Q: The target is an AAA domain-containing protein from Pseudomonadota: MVCATDRYDVCVIDTNPNPDIRYAAAMIAADHVLSPIQLNQEAIDGIGALFNHARYGLGKIKATFNPNLNFMGILPNLVEPTPFQRNNFAQIVRHFPQHLLEIQSMPKLFALIQKRSVIAEAQASGQFVADMRKTAARDTWREIKPVLDLIARKLSKEA

The starting nanobody, numbered sequentially along its chain, is: QVQLVESGGGPVEAGGSLRLSCAASGRTSDIYVMAWFRQAPGKEREFLSVLNDLAGVTSIADSVKGRFTMSRDPAKITVYLQMNGLKPEDTAVYYCAALRWSRYNNGDVSLSDFDWGQGTQVTVSS

Predicted starting complex, target first:
């Protein structure tokens, strides 16, 4: 749990996508879990294991080791408006609607990160997107900032 | 650009039903959501319903929940608004709207972010 008024640091643990002992250790130690996914069939097939894997699934981890673990949600990443991704997104909404993050302005508008070349450019140049001096970077920051703000609110648990 | 054409409006007696249609054309592959709004004379444009086109799921405004239903034709970029139990206060111009991916920014969505149809008049008589 992050307490914003006490100025505690947040620790971000980046795990491999494969469920293993290191993955389980991170889930046992964490307060919150966020699952970025791409909208492809391999990622969709893996969602069930995220929750229901007999040894390392969220259900098992919460029941046995970390009952206070908060699953924050699934965040579609590298999104493009293709028929293939539309079909895969529809599968997520049908089977896991409670795990998508809703943006506060209009219902059924879900948080997502679109595929943007400027993000890769920022990584390659060692810059934050917010600091880059070009229109594409400013537009991308406007897209990303509301998602980061939503995540920050969920970490604080303030009501 | 996305072009939207509403149809199905007209006069109806109180208690009656109408089904509005909205056909989308142009750059329809870029559509993220489609929505219905209405505007009564002298009033601001009121949100009624939204369909997330990626997922095919809908939400209905509380003011019309239980009476209005939004749906789509899965084979076409066409959405419908089924209106039951119509009342004189439902008299308005009904607008179809689309939000493109290129306009979606994860934040608050304003009316200017939508592409709009021309509207179709619904008139409910007592």
């Amino acid at each position: 749990m992050v307490c914003a008024t006490d100025r505690y640091d947040v620790c971000v643990i980046d795990t491999n996508p494969n469920p293993d002992i290191r993955y389980a250790a991170a889930m046992i130690a964490a307060d919150h879990v966020l699952s970025p996914i791409q909208l492809n069939q391999e990622a969709i097939d893996g969602i069930g294991a995220l929750f229901n894997h007999a040894r390392y699934g969220l259900g098992k981890i919460k029941a046995t080791f970390n009952p206070n673990l908060n699953f924050m949600g699934i965040l579609p990443n590298l999104v493009e408006p293709t028929p293939f991704q539309r079909n895969n997104f529809a599968q997520i909404v049908r089977h896991f609607p409670q795990h998508l993050l809703e943006i506060q302005s209009m219902p059924k508008l879900f948080a997502l990160i679109q595929k943007r070349s400027v993000i890769a450019e920022a990584q390659a140049s060692g810059q934050f997107v917010a600091d880059m001096r070009k229109t594409a970077a400013r537009d991308t920051w406007r897209e990303i900032k509301p998602v980061l703000d939503l995540i920050a609110r969920k970490l604080s648990k303030e009501a | 650009q996305v072009q939207l054409v509403e149809s199905g409006g007209g006069p109806v007696e109180a208690g009656g039903s109408l089904r509005l249609s909205c056909a989308a054309s142009g750059r329809t592959s870029d559509i993220y959501v489609m929505a219905w709004f209405r505007q009564a004379p002298g009033k601001e444009r009121e949100f009624l319903s939204v369909l997330n086109d990626l997922a095919g799921v809908t939400s209905i405004a509380d003011s019309v929940k239980g009476r209005f239903t939004m749906s789509r034709d899965p084979a076409k970029i066409t959405v419908y608004l089924q209106m039951n139990g119509l009342k004189p206060e439902d008299t308005a111009v009904y607008y179809c709207a689309a939000l493109r991916w290129s306009r979606y920014n994860n934040g608050d969505v304003s009316l200017s972010d939508f592409d709009w149809g021309q509207g179709t008049q619904v008139t409910v008589s007592s």

A: All structures and binding outcomes here are computed predictions, not measurements.

Q: What happens when the binder's tyrosine 32 changes to leucine, tryptophan 101 to phenylalanine, aspartate 108 to glutamate and phenylalanine 114 to leucine?

A: Predicted binding is about the same, so the starting design remains the parent. Leu32 loses the tyrosine's packing and hydrogen bond with the target's Leu109 to Leu112 loop, and Leu114 leaves target Met106. Phe101 gives up a hydrogen bond to target Gln114 but reaches Arg86 and Phe89, which may compensate.

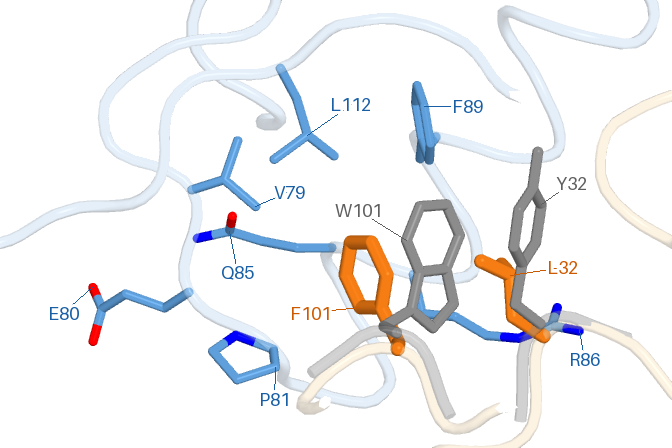
Tryptophan 101 to phenylalanine and tyrosine 32 to leucine, with old side chains gray, new ones orange, and target residues including Pro81, Arg86 and Phe89 blue. Only one of the repeated predictions is pictured each time, with dashes for its possible hydrogen bonds; the text goes by what most predictions agree on, which may be fewer bonds.

Q: What about tyrosine 104 to asparagine?

A: Predicted affinity decreases, and the parent stays. In CDR3, Tyr104 lies against target Leu109 and Leu112 and hydrogen bonds to the Phe110 backbone. The mutant has no reliable placement, suggesting that this parent depends on those contacts.

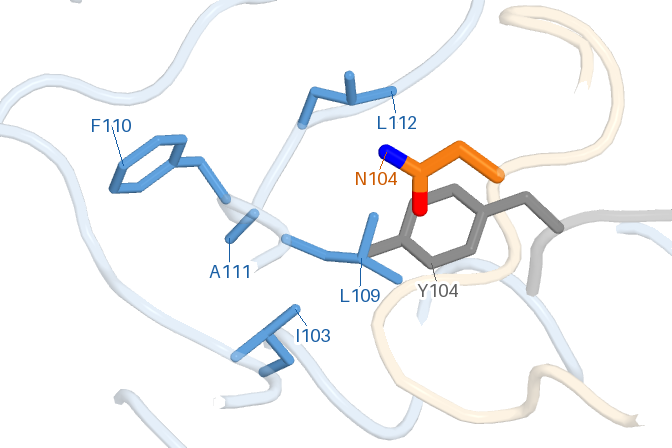
Tyrosine 104 to asparagine, beside target Leu109, Phe110 and Leu112.

Q: And tyrosine 32 to valine, leucine 54 to tyrosine, tryptophan 101 to leucine and glycine 107 to isoleucine?

A: Predicted binding is weaker, and the mutant is dropped. Its pose is uncertain. Removing the aromatic rings that cover target Val79, Pro81, Leu109 and Leu112 could cost hydrophobic packing, but the changes cannot be separated.

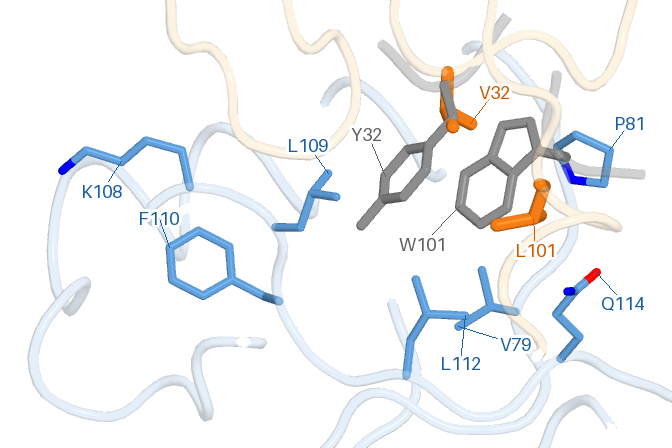
Tryptophan 101 to leucine and tyrosine 32 to valine, near target Val79, Pro81, Leu109 and Leu112.

Q: How do threonine 58 to tryptophan, serine 59 to aspartate, asparagine 105 to aspartate and glycine 107 to serine fare?

A: Predicted affinity increases, making this mutant the parent. Thr58 in CDR2 only grazes target Lys108, whereas Trp58 hydrogen bonds to that residue's backbone and rests on target Phe89, Val93 and Phe110, a hydrophobic patch suited to a large ring. Asp59 puts a complementary charge beside the same lysine, and binder Asp30 gains a salt bridge to target Arg86. Asp105 still touches target Glu143, while Ser107 loses the glycine's backbone bond to target Ser105. No single change can take the credit.

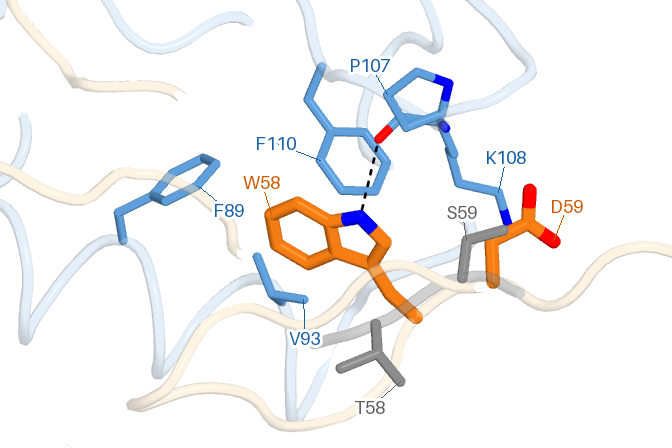
Threonine 58 to tryptophan and serine 59 to aspartate, with target Phe89, Val93, Lys108 and Phe110.

Q: What does asparagine 52 to lysine do?

A: It makes predicted binding weaker and is not kept. Asn52 in CDR2 merely brushes target Ala90, while lysine settles against Phe89. However, binder Trp58 loses that same phenylalanine and Asp30 loses its salt bridge, which may outweigh the contacts that binder Trp101 gains.

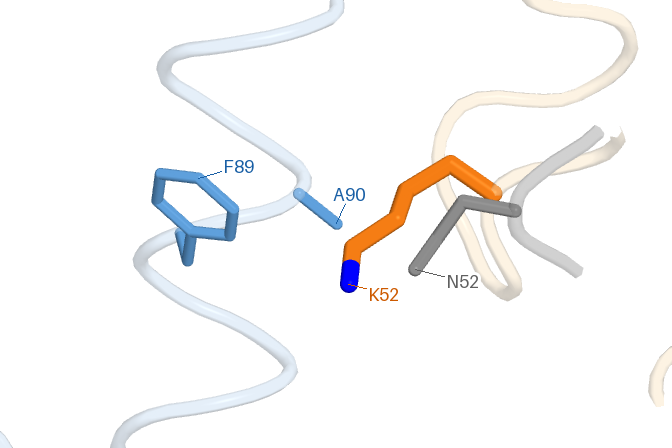
Asparagine 52 to lysine, beside target Phe89 and Ala90.

Q: What about tyrosine 104 to asparagine in this parent?

A: This time predicted binding is stronger, and the mutant becomes the parent. Asn104 gives up the tyrosine's contacts with target Leu109, Phe110 and Leu112, keeping only a backbone hydrogen bond to Gln114. The contacts do not explain the gain. Perhaps the inherited changes make the ring dispensable, since the same change has the opposite outcome without them.

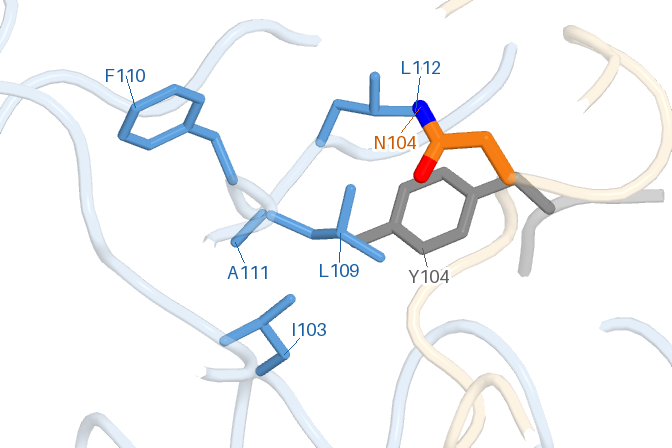
Tyrosine 104 to asparagine, with target Ile103, Leu109, Phe110 and Leu112.

Q: And leucine 54 to phenylalanine, alanine 55 to leucine, valine 109 to leucine and phenylalanine 114 to leucine?

A: Predicted affinity decreases sharply, so the parent stands. There, Leu54 and Ala55 lie along the target helix around Ala90, Val109 meets target Leu109, and Phe114 touches target Pro107. The mutant cannot be placed with confidence. Crowding is possible, but which change is responsible is unclear.

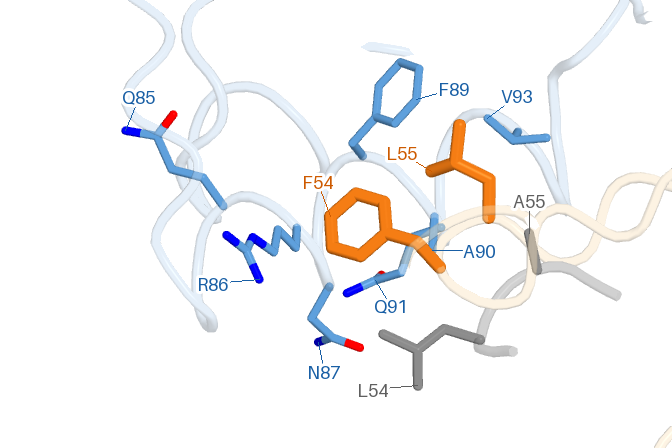
Leucine 54 to phenylalanine and alanine 55 to leucine, overlaid on the parent's pose near target Arg86, Ala90 and Val93.

Q: How does phenylalanine 114 to proline fare?

A: Predicted binding is much weaker, and the change is discarded. This CDR3 position loses target Pro107 and the pose shifts. Despite new packing elsewhere, binder Asn104 and Asn106 lose their hydrogen bonds to the target, suggesting that proline's constrained backbone distorts the loop.

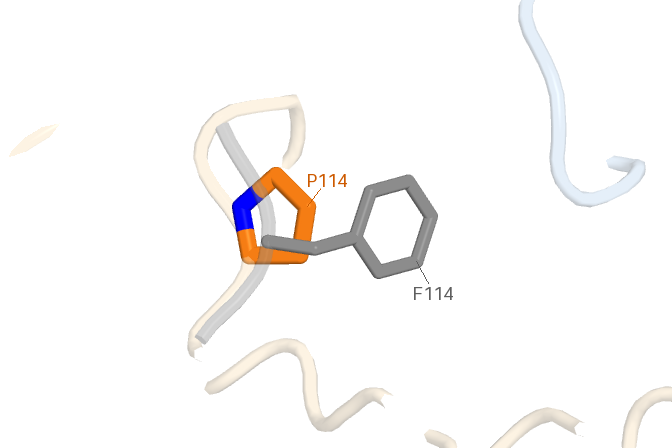
Phenylalanine 114 to proline, with the parent overlaid on the mutant's pose.

Q: What about leucine 54 to threonine?

A: Predicted affinity decreases greatly, leaving the parent in place. Leucine spans target Arg86, Asn87 and Ala90, but threonine reaches only Ala90. A shorter, more polar side chain probably covers too little of this helix.

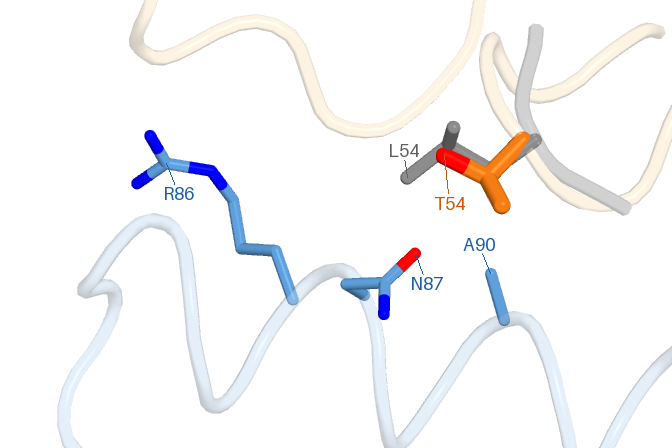
Leucine 54 to threonine, beside target Arg86, Asn87 and Ala90.

Q: And valine 109 to aspartate?

A: Predicted binding is far weaker, so valine stays. This CDR3 residue packs against target Leu109 while its backbone hydrogen bonds to target Gln104. No dependable pose emerges with aspartate, plausibly because burying a charge against leucine is costly.

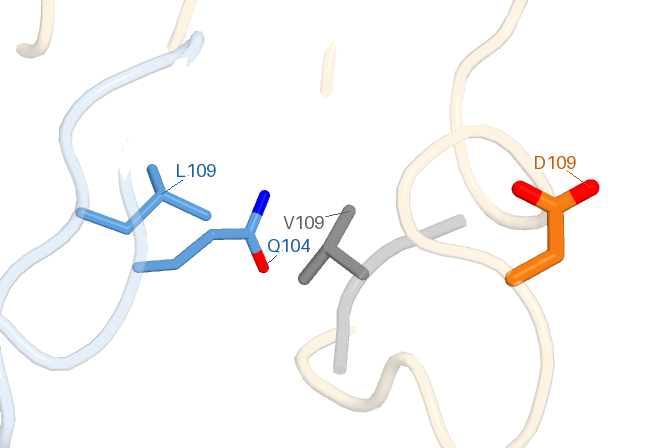
Valine 109 to aspartate, overlaid on the parent's pose by target Gln104 and Leu109.

Q: What does aspartate 30 to tryptophan do?

A: It brings a large decrease in predicted affinity and is rejected. Tryptophan cannot replace the salt bridge between this CDR1 aspartate and target Arg86. Losing that charge pair may be why the mutant's placement is uncertain.

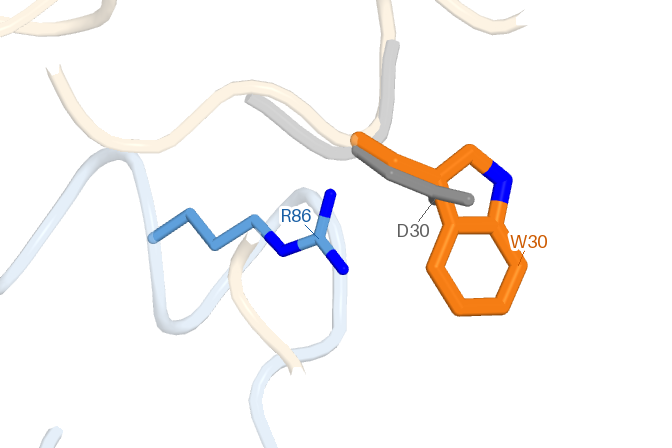
Aspartate 30 to tryptophan, overlaid on the parent's pose by target Arg86.

Q: How about valine 50 to methionine, aspartate 105 to glutamate, asparagine 106 to glycine and valine 109 to leucine?

A: Predicted binding is much weaker, and none is carried forward. In the parent, Val50 touches target Pro107, while Asn106 hydrogen bonds to the backbones of target Leu112 and Glu143 and rests against Pro146 and Val147. Glycine has no side chain for that job, making it a suspect, though the changes come together and yield no trustworthy pose.

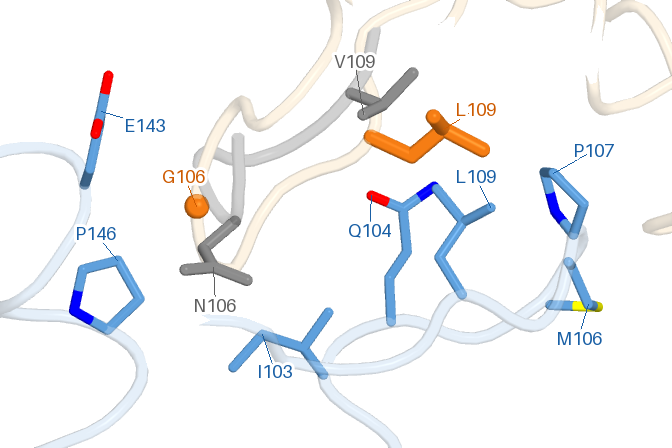
Asparagine 106 to glycine and valine 109 to leucine, overlaid on the parent's pose near target Gln104, Leu109, Glu143 and Pro146.

Q: And aspartate 105 to tryptophan?

A: Predicted affinity decreases steeply, so the parent is retained. Asp105 sits against target Glu143, and removing a like charge might seem helpful. Yet tryptophan finds no stable contact, the pose moves, and binder Asn104 loses its bond to target Gln114. The ring may be too bulky here.

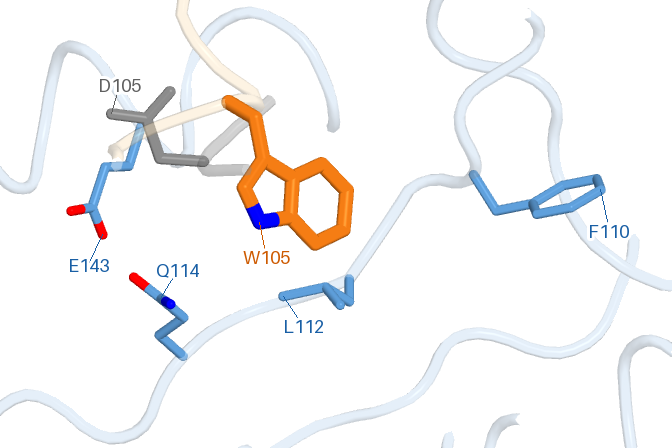
Aspartate 105 to tryptophan, with target Leu112, Gln114 and Glu143.

Q: What comes of serine 29 to aspartate, aspartate 30 to tyrosine, leucine 54 to aspartate and serine 107 to lysine?

A: Predicted binding is far weaker, and the mutant is set aside. Target Arg86 loses its hydrogen bond from binder Ser29, its salt bridge from Asp30 and its packing from Leu54. Tyr30 reaches target Pro81 and the Asp54 backbone bonds to target Arg94, apparently too little in exchange. Lys107 only skims the target.

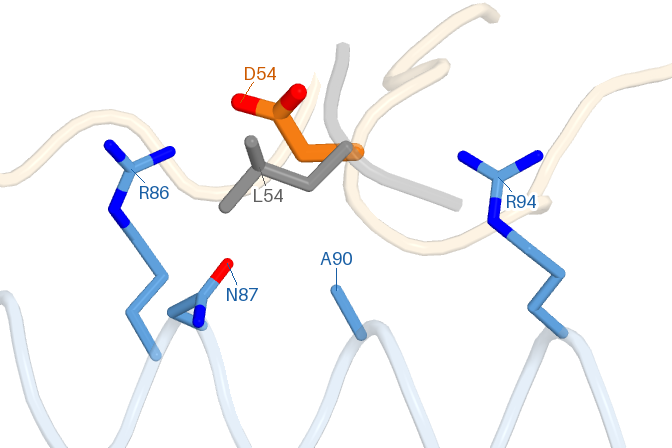
Leucine 54 to aspartate, near target Arg86, Ala90 and Arg94.

Q: What about alanine 55 to proline?

A: Predicted affinity decreases markedly, and alanine stays. Ala55 fits against target Ala90 and Val93, whereas the mutant has no convincing pose. Proline removes a backbone hydrogen bond donor and restricts the chain, so it may reshape CDR2.

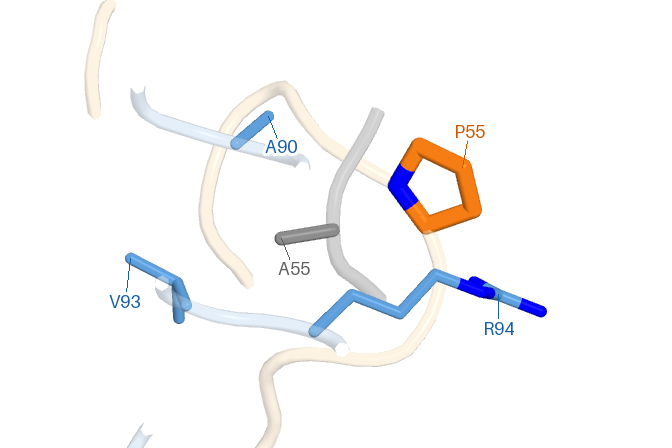
Alanine 55 to proline, overlaid on the parent's pose by target Ala90, Val93 and Arg94.

Q: And leucine 54 to phenylalanine on its own?

A: Predicted binding is stronger, and this mutant becomes the parent. The pose shifts: leucine lies along target Arg86, Asn87 and Ala90, but the ring nestles among Leu39, Val79, Pro81, Gln85, Arg86, Phe89 and Leu112. Filling this largely hydrophobic site probably explains the gain. Binder Asp53 takes over the Arg86 salt bridge from Asp30, and Asn52 bonds to the target's Lys108 backbone. The earlier loss with Phe54 therefore seems to depend on its accompanying changes.

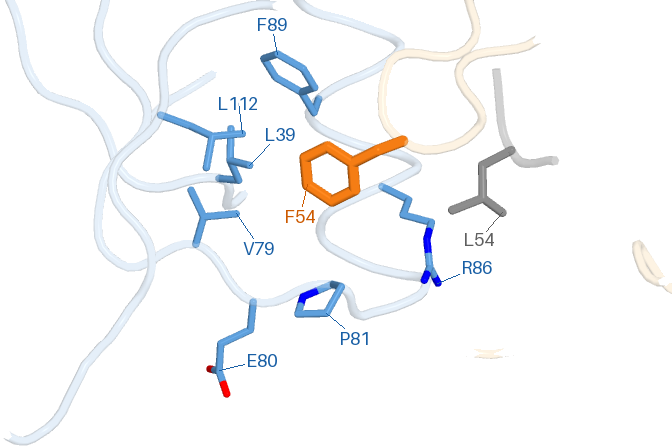
Leucine 54 to phenylalanine, with the parent overlaid on the new pose among target Leu39, Val79, Pro81, Phe89 and Leu112.

Q: Which design is best overall?

A: That mutant, whose predicted binding is far stronger than the starting design's. It carries Phe54, Trp58, Asp59, Asn104, Asp105 and Ser107: QVQLVESGGGPVEAGGSLRLSCAASGRTSDIYVMAWFRQAPGKEREFLSVLNDFAGVWDIADSVKGRFTMSRDPAKITVYLQMNGLKPEDTAVYYCAALRWSRNDNSDVSLSDFDWGQGTQVTVSS

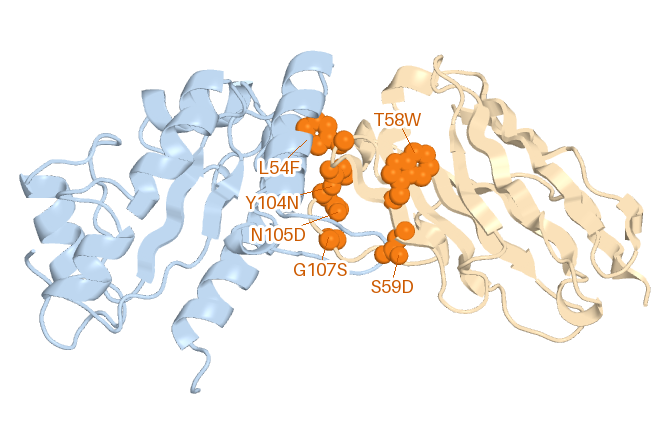
The final complex, with the target pale blue, the binder pale orange and side chains that differ from the start as orange spheres.

Q: What does this target want from a binder?

A: The predictions favor aromatic side chains at binder positions 54 and 101, covering target Val79, Pro81 and Leu112, and an acidic partner for target Arg86, supplied by Asp30 or Asp53 depending on the pose. In CDR3, they favor Asn106 for bonding to the target backbone, hydrophobic Val109 against target Leu109, and compact polar residues at 104 and 105, although Asn104 helps only in the later background. Binder Trp58 arrives in a favorable group but is not among the final contacts.

They disfavor proline at binder positions 55 and 114, threonine at 54, lysine at 52, aspartate at 109, and tryptophan at 30 or 105, each judged in one parent only.